Q: A lysine on a helix of the target, arsenate reductase from Pseudomonadota, meets both an aspartate and a serine of the starting nanobody. What surrounds it?

The target sequence is MITVYGIPNCDTVKKARKWLDERGVTYSFHDFKKGGLTPERAADWIAELGVEKVVNKRGTTWKKLDPAIQESVTDTTAPALLASHTSLVKRPVIDLGEIRLIGFDKSVQADLEALLD

The starting binder is EVQLVESGGGVVQPGGSLRLSCAASGFTFSKRIMYWYRQAAGIERELIARILSDDSTFYVDSVKGRFTISRDNSENTMYLQMNSLRAEDTGLYYCAAPRGIGRDYRERRYWGQGTLVTVSS

Predicted starting complex, target first:
Amino acid sequence: MITVYGIPNCDTVKKARKWLDERGVTYSFHDFKKGGLTPERAADWIAELGVEKVVNKRGTTWKKLDPAIQESVTDTTAPALLASHTSLVKRPVIDLGEIRLIGFDKSVQADLEALLD
Amino acid sequence: EVQLVESGGGVVQPGGSLRLSCAASGFTFSKRIMYWYRQAAGIERELIARILSDDSTFYVDSVKGRFTISRDNSENTMYLQMNSLRAEDTGLYYCAAPRGIGRDYRERRYWGQGTLVTVSS
Repeated sequence: MITVYGIPNCDTVKKARKWLDERGVTYSFHDFKKGGLTPERAADWIAELGVEKVVNKRGTTWKKLDPAIQESVTDTTAPALLASHTSLVKRPVIDLGEIRLIGFDKSVQADLEALLD
Repeated sequence: EVQLVESGGGVVQPGGSLRLSCAASGFTFSKRIMYWYRQAAGIERELIARILSDDSTFYVDSVKGRFTISRDNSENTMYLQMNSLRAEDTGLYYCAAPRGIGRDYRERRYWGQGTLVTVSS
């Protein structure tokens, strides 16, 4: 089963969903605002992808964090932070079962083509 | 026709190093997801390392810090540098590429024939 995590009104998430829809790919959509994110799932993503790929440091939620928290974000501390502030997760996370991809740039699209063709 | 050919295996003492190569034909490595797997006797093939099209890497815990995946797009070749080898690293090492429809399971890969690594004192 393929699952797309994000929020429905995010432009990048919309692009990814359209791309999948156009190719007839079946997937579930997980809306962070409705379903949240467990610290365990966030930890799994970080272990696979690294904190730098998973954590969004460019948005307002990151910029509003206490600077001490910003400086202390590690693989160990990030899961709880992401679970409490899901807007800090880069979007979308595309879960293909054995592998997770994050974002929807040309390299992610190329990986999806290789994995789904 | 897609072909993957591994080389560089051999016999090495514990603590030693080997570098494996995977040469591809029938497709271009650049900006492609690629895998290294290994198989010890009596055990299923296990993923040990993966490189994505943006060159980001993943390693399983048992090899993290000791093994490094890389590629040379000009040579259409992927590498696995293996350092600090242990007896439990003994096995047949395969490179793999995605085969298309069906995103699950190792059987949905193009596979090489494997190259044997033996770590023995």

A: That residue is target Lys53, numbering sequentially along each chain rather than by an antibody scheme. Every structure and binding outcome here is a prediction, with no affinity measurement behind it. The binder's CDR2 loop meets target Lys53, Glu48, Ile99, Ser107 and Asp111. CDR1 rests against target Asp111 and Leu115, while CDR3 covers the end of that same helix, Ala114 to Leu116, and reaches target Glu98.

Q: What happens on mutating binder phenylalanine 58 to tyrosine?

A: Predicted binding is unchanged. Either ring at this CDR2 position lies against target Glu48, and the added hydroxyl finds no new partner. The starting design remains the template, the best so far on which each mutation is made.

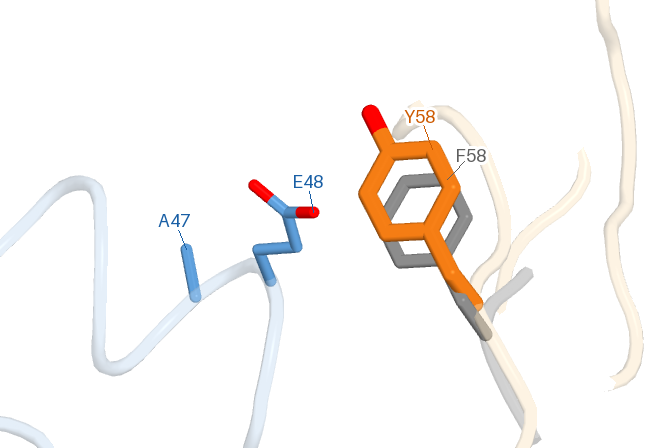
Phenylalanine 58 to tyrosine, with the old side chain gray, the new one orange, and target Ala47 and Glu48 blue. Dashes in these pictures mark polar contacts in a single prediction; the text counts only contacts that most of the models share.

Q: And isoleucine 101 to alanine, in the binder's CDR3?

A: Predicted binding is improved, and this design becomes the template. The isoleucine rests on target Leu116, whereas alanine only grazes target Leu115, Leu116 and Asp117. Less packing does not obviously explain a gain, but a smaller side chain may let the loop settle more comfortably against the end of the helix.

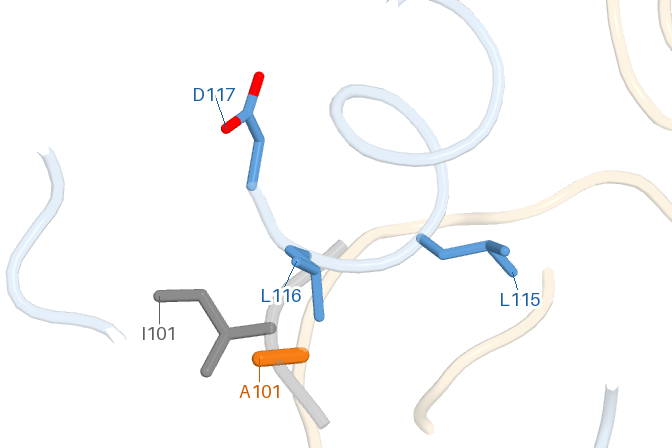
Isoleucine 101 to alanine, beside target Leu115, Leu116 and Asp117.

Q: With binder Ala101 in place, how does phenylalanine 58 to tyrosine fare?

A: It is again predicted to be tolerated, without benefit. Both rings lean on target Glu48 as before, so the hydroxyl seems to add nothing in either background. The template keeps Phe58.

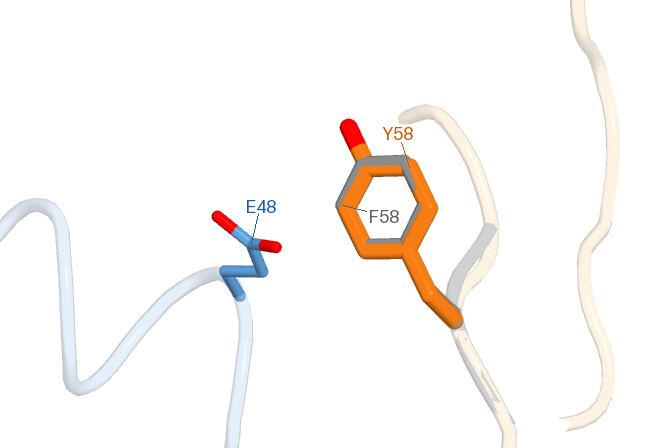
Phenylalanine 58 to tyrosine, next to target Glu48.

Q: What about serine 56 to glutamate, in CDR2?

A: That brings a large predicted loss. Binder Ser56 forms a hydrogen bond with target Lys53, and the variant cannot be placed reliably on the target. Glutamate might seem a natural partner for lysine, but it is longer than serine and adds a negative charge near binder Asp54. Crowding or repulsion could be responsible.

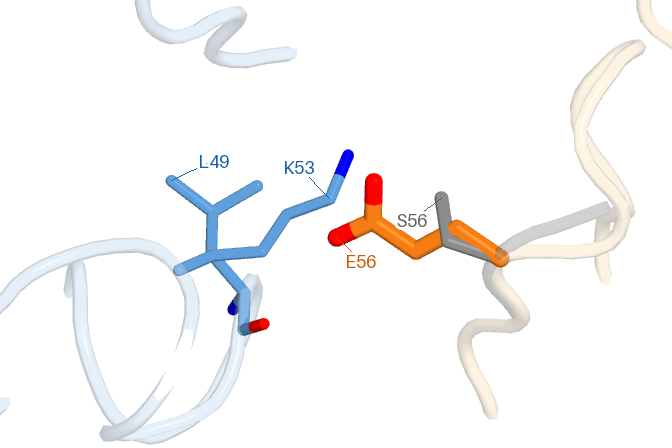
Serine 56 to glutamate, laid onto the earlier design's pose, with target Leu49 and Lys53.

Q: Suppose the binder changes serine 56 to tyrosine and phenylalanine 58 to glutamate together?

A: The design ranks far worse. The template has the serine's hydrogen bond to target Lys53 and the ring against target Glu48, while the variant has no dependable binding geometry. Tyrosine may be too bulky for the serine's place, and glutamate would face another acid, but the two effects cannot be separated.

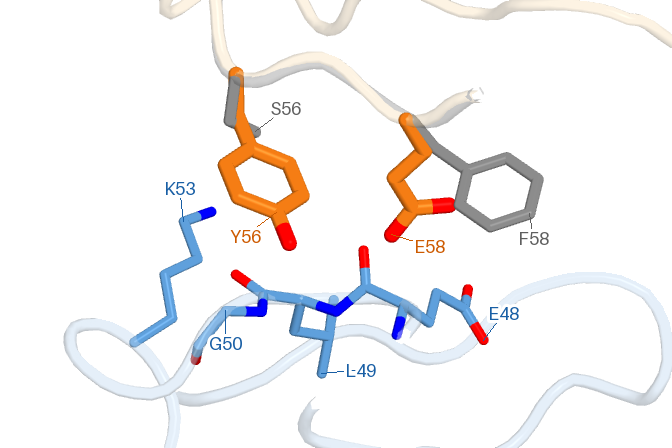
Serine 56 to tyrosine and phenylalanine 58 to glutamate, laid onto the earlier design's pose, near target Glu48 and Lys53.

Q: In CDR3, what comes of proline 98 to glutamate with arginine 109 to tyrosine?

A: The pair is predicted to be very damaging. Binder Pro98 sits against target Ala114, and binder Arg109 forms a salt bridge with target Glu98. After the mutations, the binder's placement is uncertain. One puts a charge at a nonpolar contact and the other removes a complementary charge, so either could contribute.

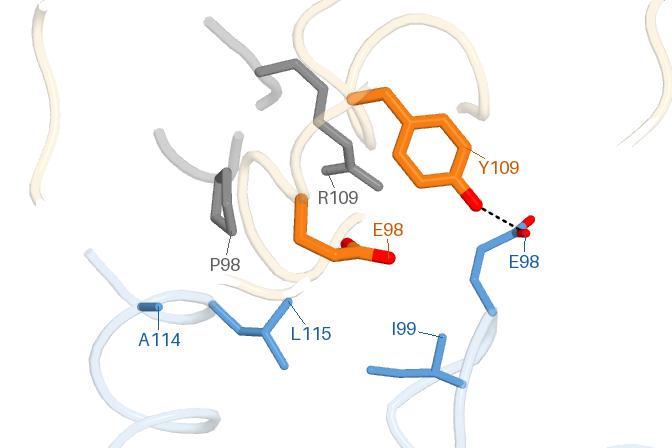
Proline 98 to glutamate and arginine 109 to tyrosine, with target Glu98, Ile99, Ala114 and Leu115.

Q: How does tyrosine 105 to glutamate do, in the same loop?

A: It gives a predicted gain and joins Ala101 in the template. Binder Tyr105 has no persistent contact with the target, and the new glutamate lies near target Glu98. Like charges should repel, so the contacts do not explain this result.

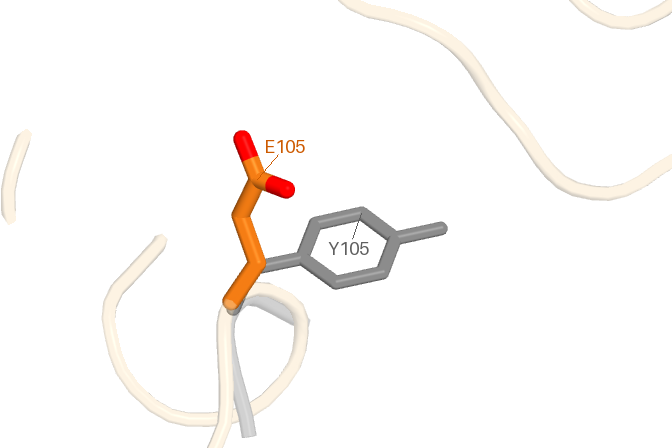
Tyrosine 105 to glutamate, with no target residue close enough to draw.

Q: What about phenylalanine 29 to serine in CDR1, together with aspartate 104 to asparagine in CDR3?

A: This design ranks better, and both mutations are carried forward. Neither position touches the target steadily, before or after. Removing a negative charge might suit the acidic surface nearby, or losing the ring might alter the shape of CDR1. Both ideas are conjecture, and neither mutation can take the credit alone.

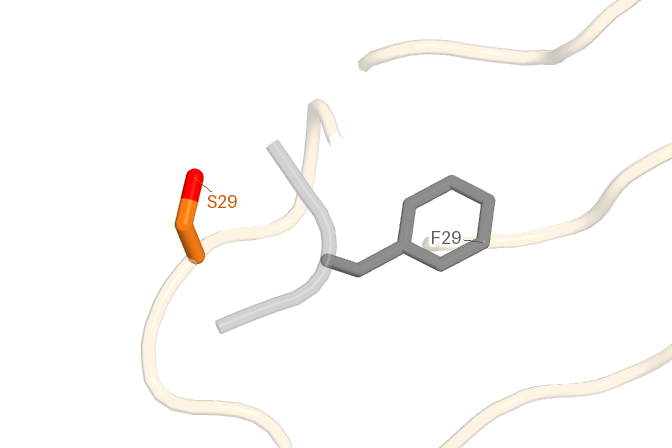
Phenylalanine 29 to serine, with the old binder laid onto the new pose and no target residue near enough to draw.

Q: And isoleucine 33 to glycine, in CDR1?

A: Predicted binding is sharply reduced. Binder Ile33 nestles against target Asp111 and Leu115, and with glycine no convincing arrangement of the complex emerges. Having no side chain, glycine probably leaves a gap against the helix, and it may also loosen the binder's backbone.

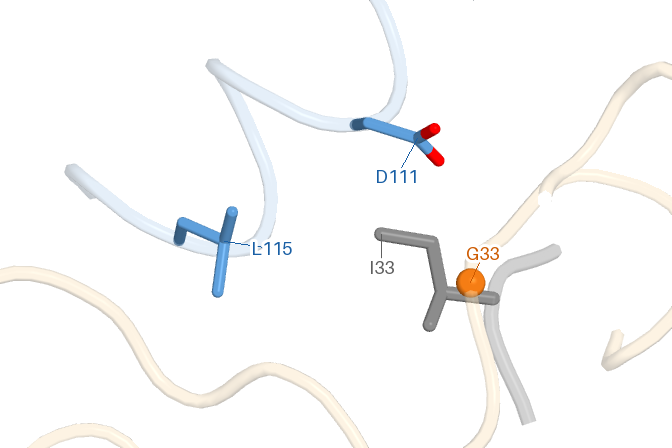
Isoleucine 33 to glycine, facing target Asp111 and Leu115.

Q: What if the binder takes phenylalanine 58 to leucine and alanine 101 to lysine?

A: The combination is predicted to be harmful. Leucine still lies against target Glu48, and binder Arg50 gains packing there too. In the current template, the backbone of Ala101 hydrogen-bonds to the backbone of target Leu115, whereas lysine rests on target Leu116 instead. That resembles the original isoleucine and suggests that a small residue suits this position, although the leucine may share the blame.

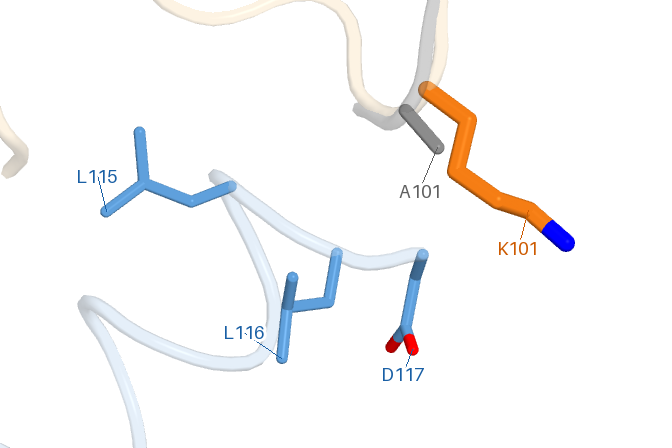
Alanine 101 to lysine, beside target Leu115, Leu116 and Asp117.

Q: How does binder proline 98 to valine compare with the template?

A: It ranks far worse. Valine touches target Ala114 and Leu115 just as proline does, yet over in CDR2, binder Ser53 loses its hydrogen bond to the backbone of target Ser107. Proline's ring restricts the backbone, so it may help set the angle at which the whole binder meets the helix.

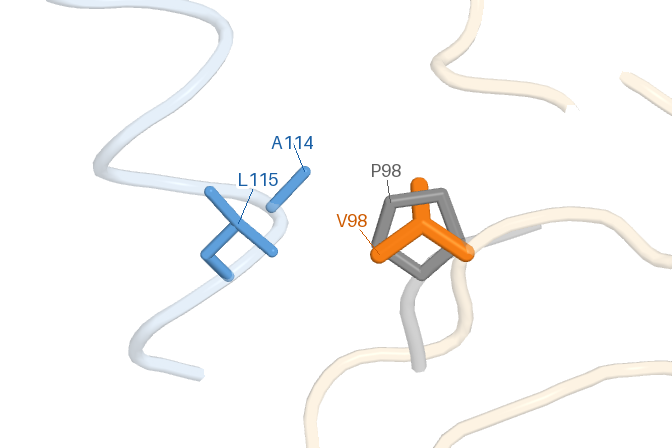
Proline 98 to valine, with target Ala114 and Leu115.

Q: What does serine 30 to asparagine do, in CDR1?

A: It is predicted to be harmless, with no gain, so the template keeps serine. Neither residue makes a lasting contact with the target, which fits a neutral exchange of small polar side chains away from the interface.

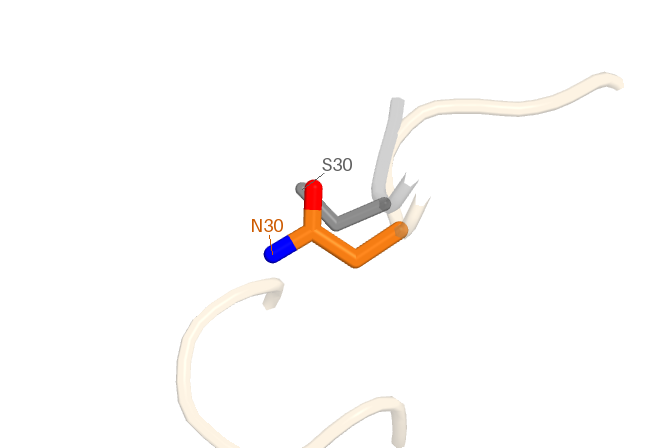
Serine 30 to asparagine, with no target residue within drawing range.

Q: And threonine 57 to lysine, in CDR2?

A: Predicted binding is essentially unchanged. Threonine has no steady partner on the target, and lysine merely brushes target Glu48. The charges are complementary, but no salt bridge forms, which may be why nothing is gained. Thr57 stays in the template.

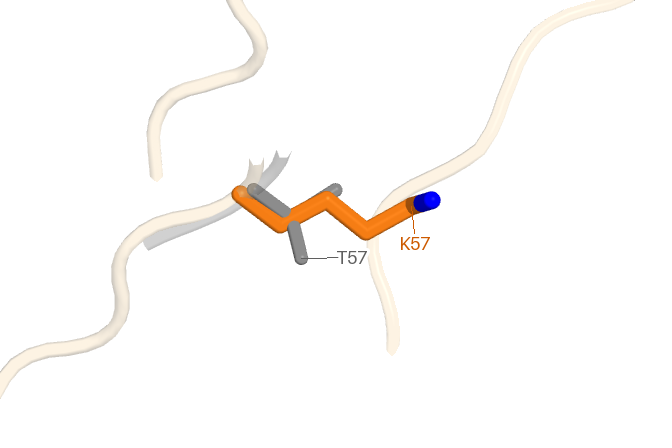
Threonine 57 to lysine, with no target residue close enough to show.

Q: What about leucine 52 to phenylalanine, also in CDR2?

A: The predicted loss is large. Binder Leu52 lightly touches target Lys53, Ile99, Leu101 and Asp111, while phenylalanine presses against target Ile99 and Leu101. Firmer hydrophobic contact looks attractive, but the larger, rigid ring may keep the surrounding interface from seating well.

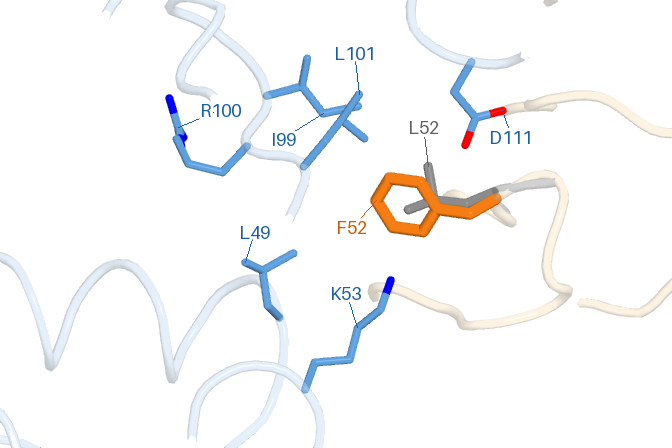
Leucine 52 to phenylalanine, among target residues including Lys53, Ile99, Leu101 and Asp111.

Q: And leucine 52 to phenylalanine combined with arginine 108 to proline, in CDR3?

A: This also ranks far worse than the template. The ring again meets target Ile99 and Leu101. Binder Arg108 has a salt bridge to target Glu98, whereas proline makes no steady contact. Binder Arg109 loses its bridge as well, binder Glu105 no longer sits near that acid, and binder Ile33 comes off target Asp111. New packing of binder Tyr35 on target Ile99 and a hydrogen bond from binder Arg50 to the target Glu98 backbone do not compensate. Since phenylalanine alone brings a large predicted loss, the proline's own cost is unclear.

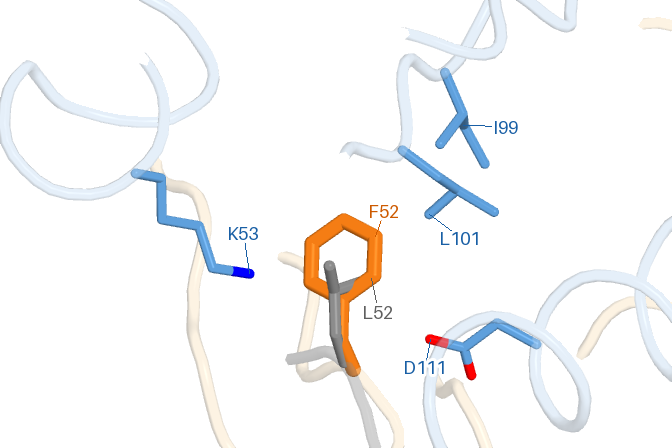
Leucine 52 to phenylalanine in the paired design, with target Lys53, Ile99, Leu101 and Asp111.

Q: What follows from aspartate 54 to proline, in CDR2?

A: Predicted binding is greatly reduced. Binder Asp54 forms a salt bridge with target Lys53, and the proline variant has no well-defined position on the target. Proline removes the charge and constrains the loop, and either change could matter.

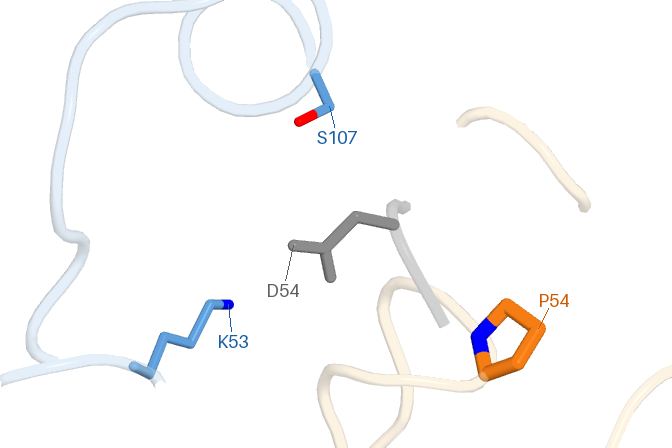
Aspartate 54 to proline, laid onto the earlier design's pose, with target Lys53 and Ser107.

Q: And binder proline 98 to tyrosine?

A: It is predicted to be highly damaging. Proline fits against target Ala114 and Leu115, while tyrosine yields no trustworthy model of the complex. Bulk may play a part, but the much smaller valine also ranks far worse, which points toward proline's particular shape and rigidity.

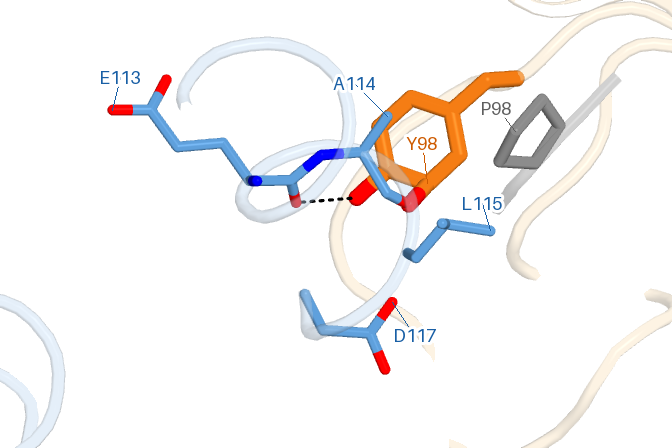
Proline 98 to tyrosine, near target Glu113, Ala114, Leu115 and Asp117.

Q: Which design ranks best overall?

A: The template carrying phenylalanine 29 to serine, isoleucine 101 to alanine, aspartate 104 to asparagine and tyrosine 105 to glutamate. It ranks far better than the start, and its interface is predicted with confidence.

Its sequence is EVQLVESGGGVVQPGGSLRLSCAASGFTSSKRIMYWYRQAAGIERELIARILSDDSTFYVDSVKGRFTISRDNSENTMYLQMNSLRAEDTGLYYCAAPRGAGRNERERRYWGQGTLVTVSS

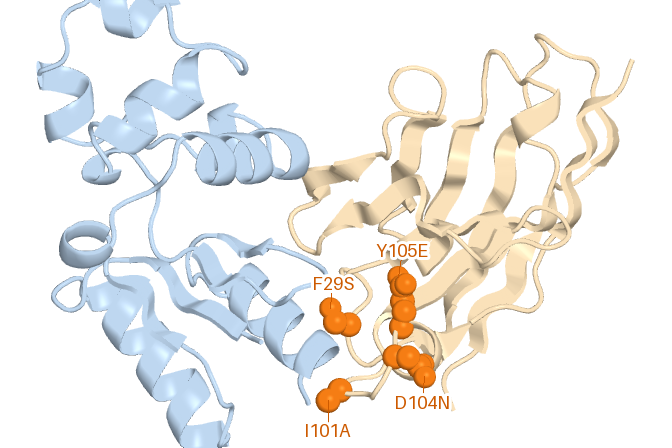
The whole final complex, with the target pale blue, the binder pale orange and side chains that differ from the start as orange spheres.

Q: So what does this target want from a binder?

A: Around target Lys53, the predictions favor short polar side chains: binder Asp54 for a salt bridge and Ser56 for a hydrogen bond. Along the target helix from Asp111 to Leu115, they favor the nonpolar shapes of binder Ile33 and Pro98. They also favor a small residue at binder position 101, and in the best design the backbones of Gly100 and Ala101 hydrogen-bond to those of target Ala114 and Leu115. Phenylalanine or tyrosine serves at binder position 58.

The best design also pairs binder Arg50 with target Glu48, binder Arg108 and Arg109 with target Glu98, and binder Ser53 with target Ser107 and Asp111, though none of these binder residues is mutated alone. Binder Glu105 and the pair of Ser29 and Asn104 are favored for reasons the contacts leave open.

On the binder, the predictions argue against enlarging Leu52 or Ser56, stripping the side chain from Ile33, putting proline in place of Asp54, or replacing Pro98. At this site, they appear to reward a precise fit more than added bulk.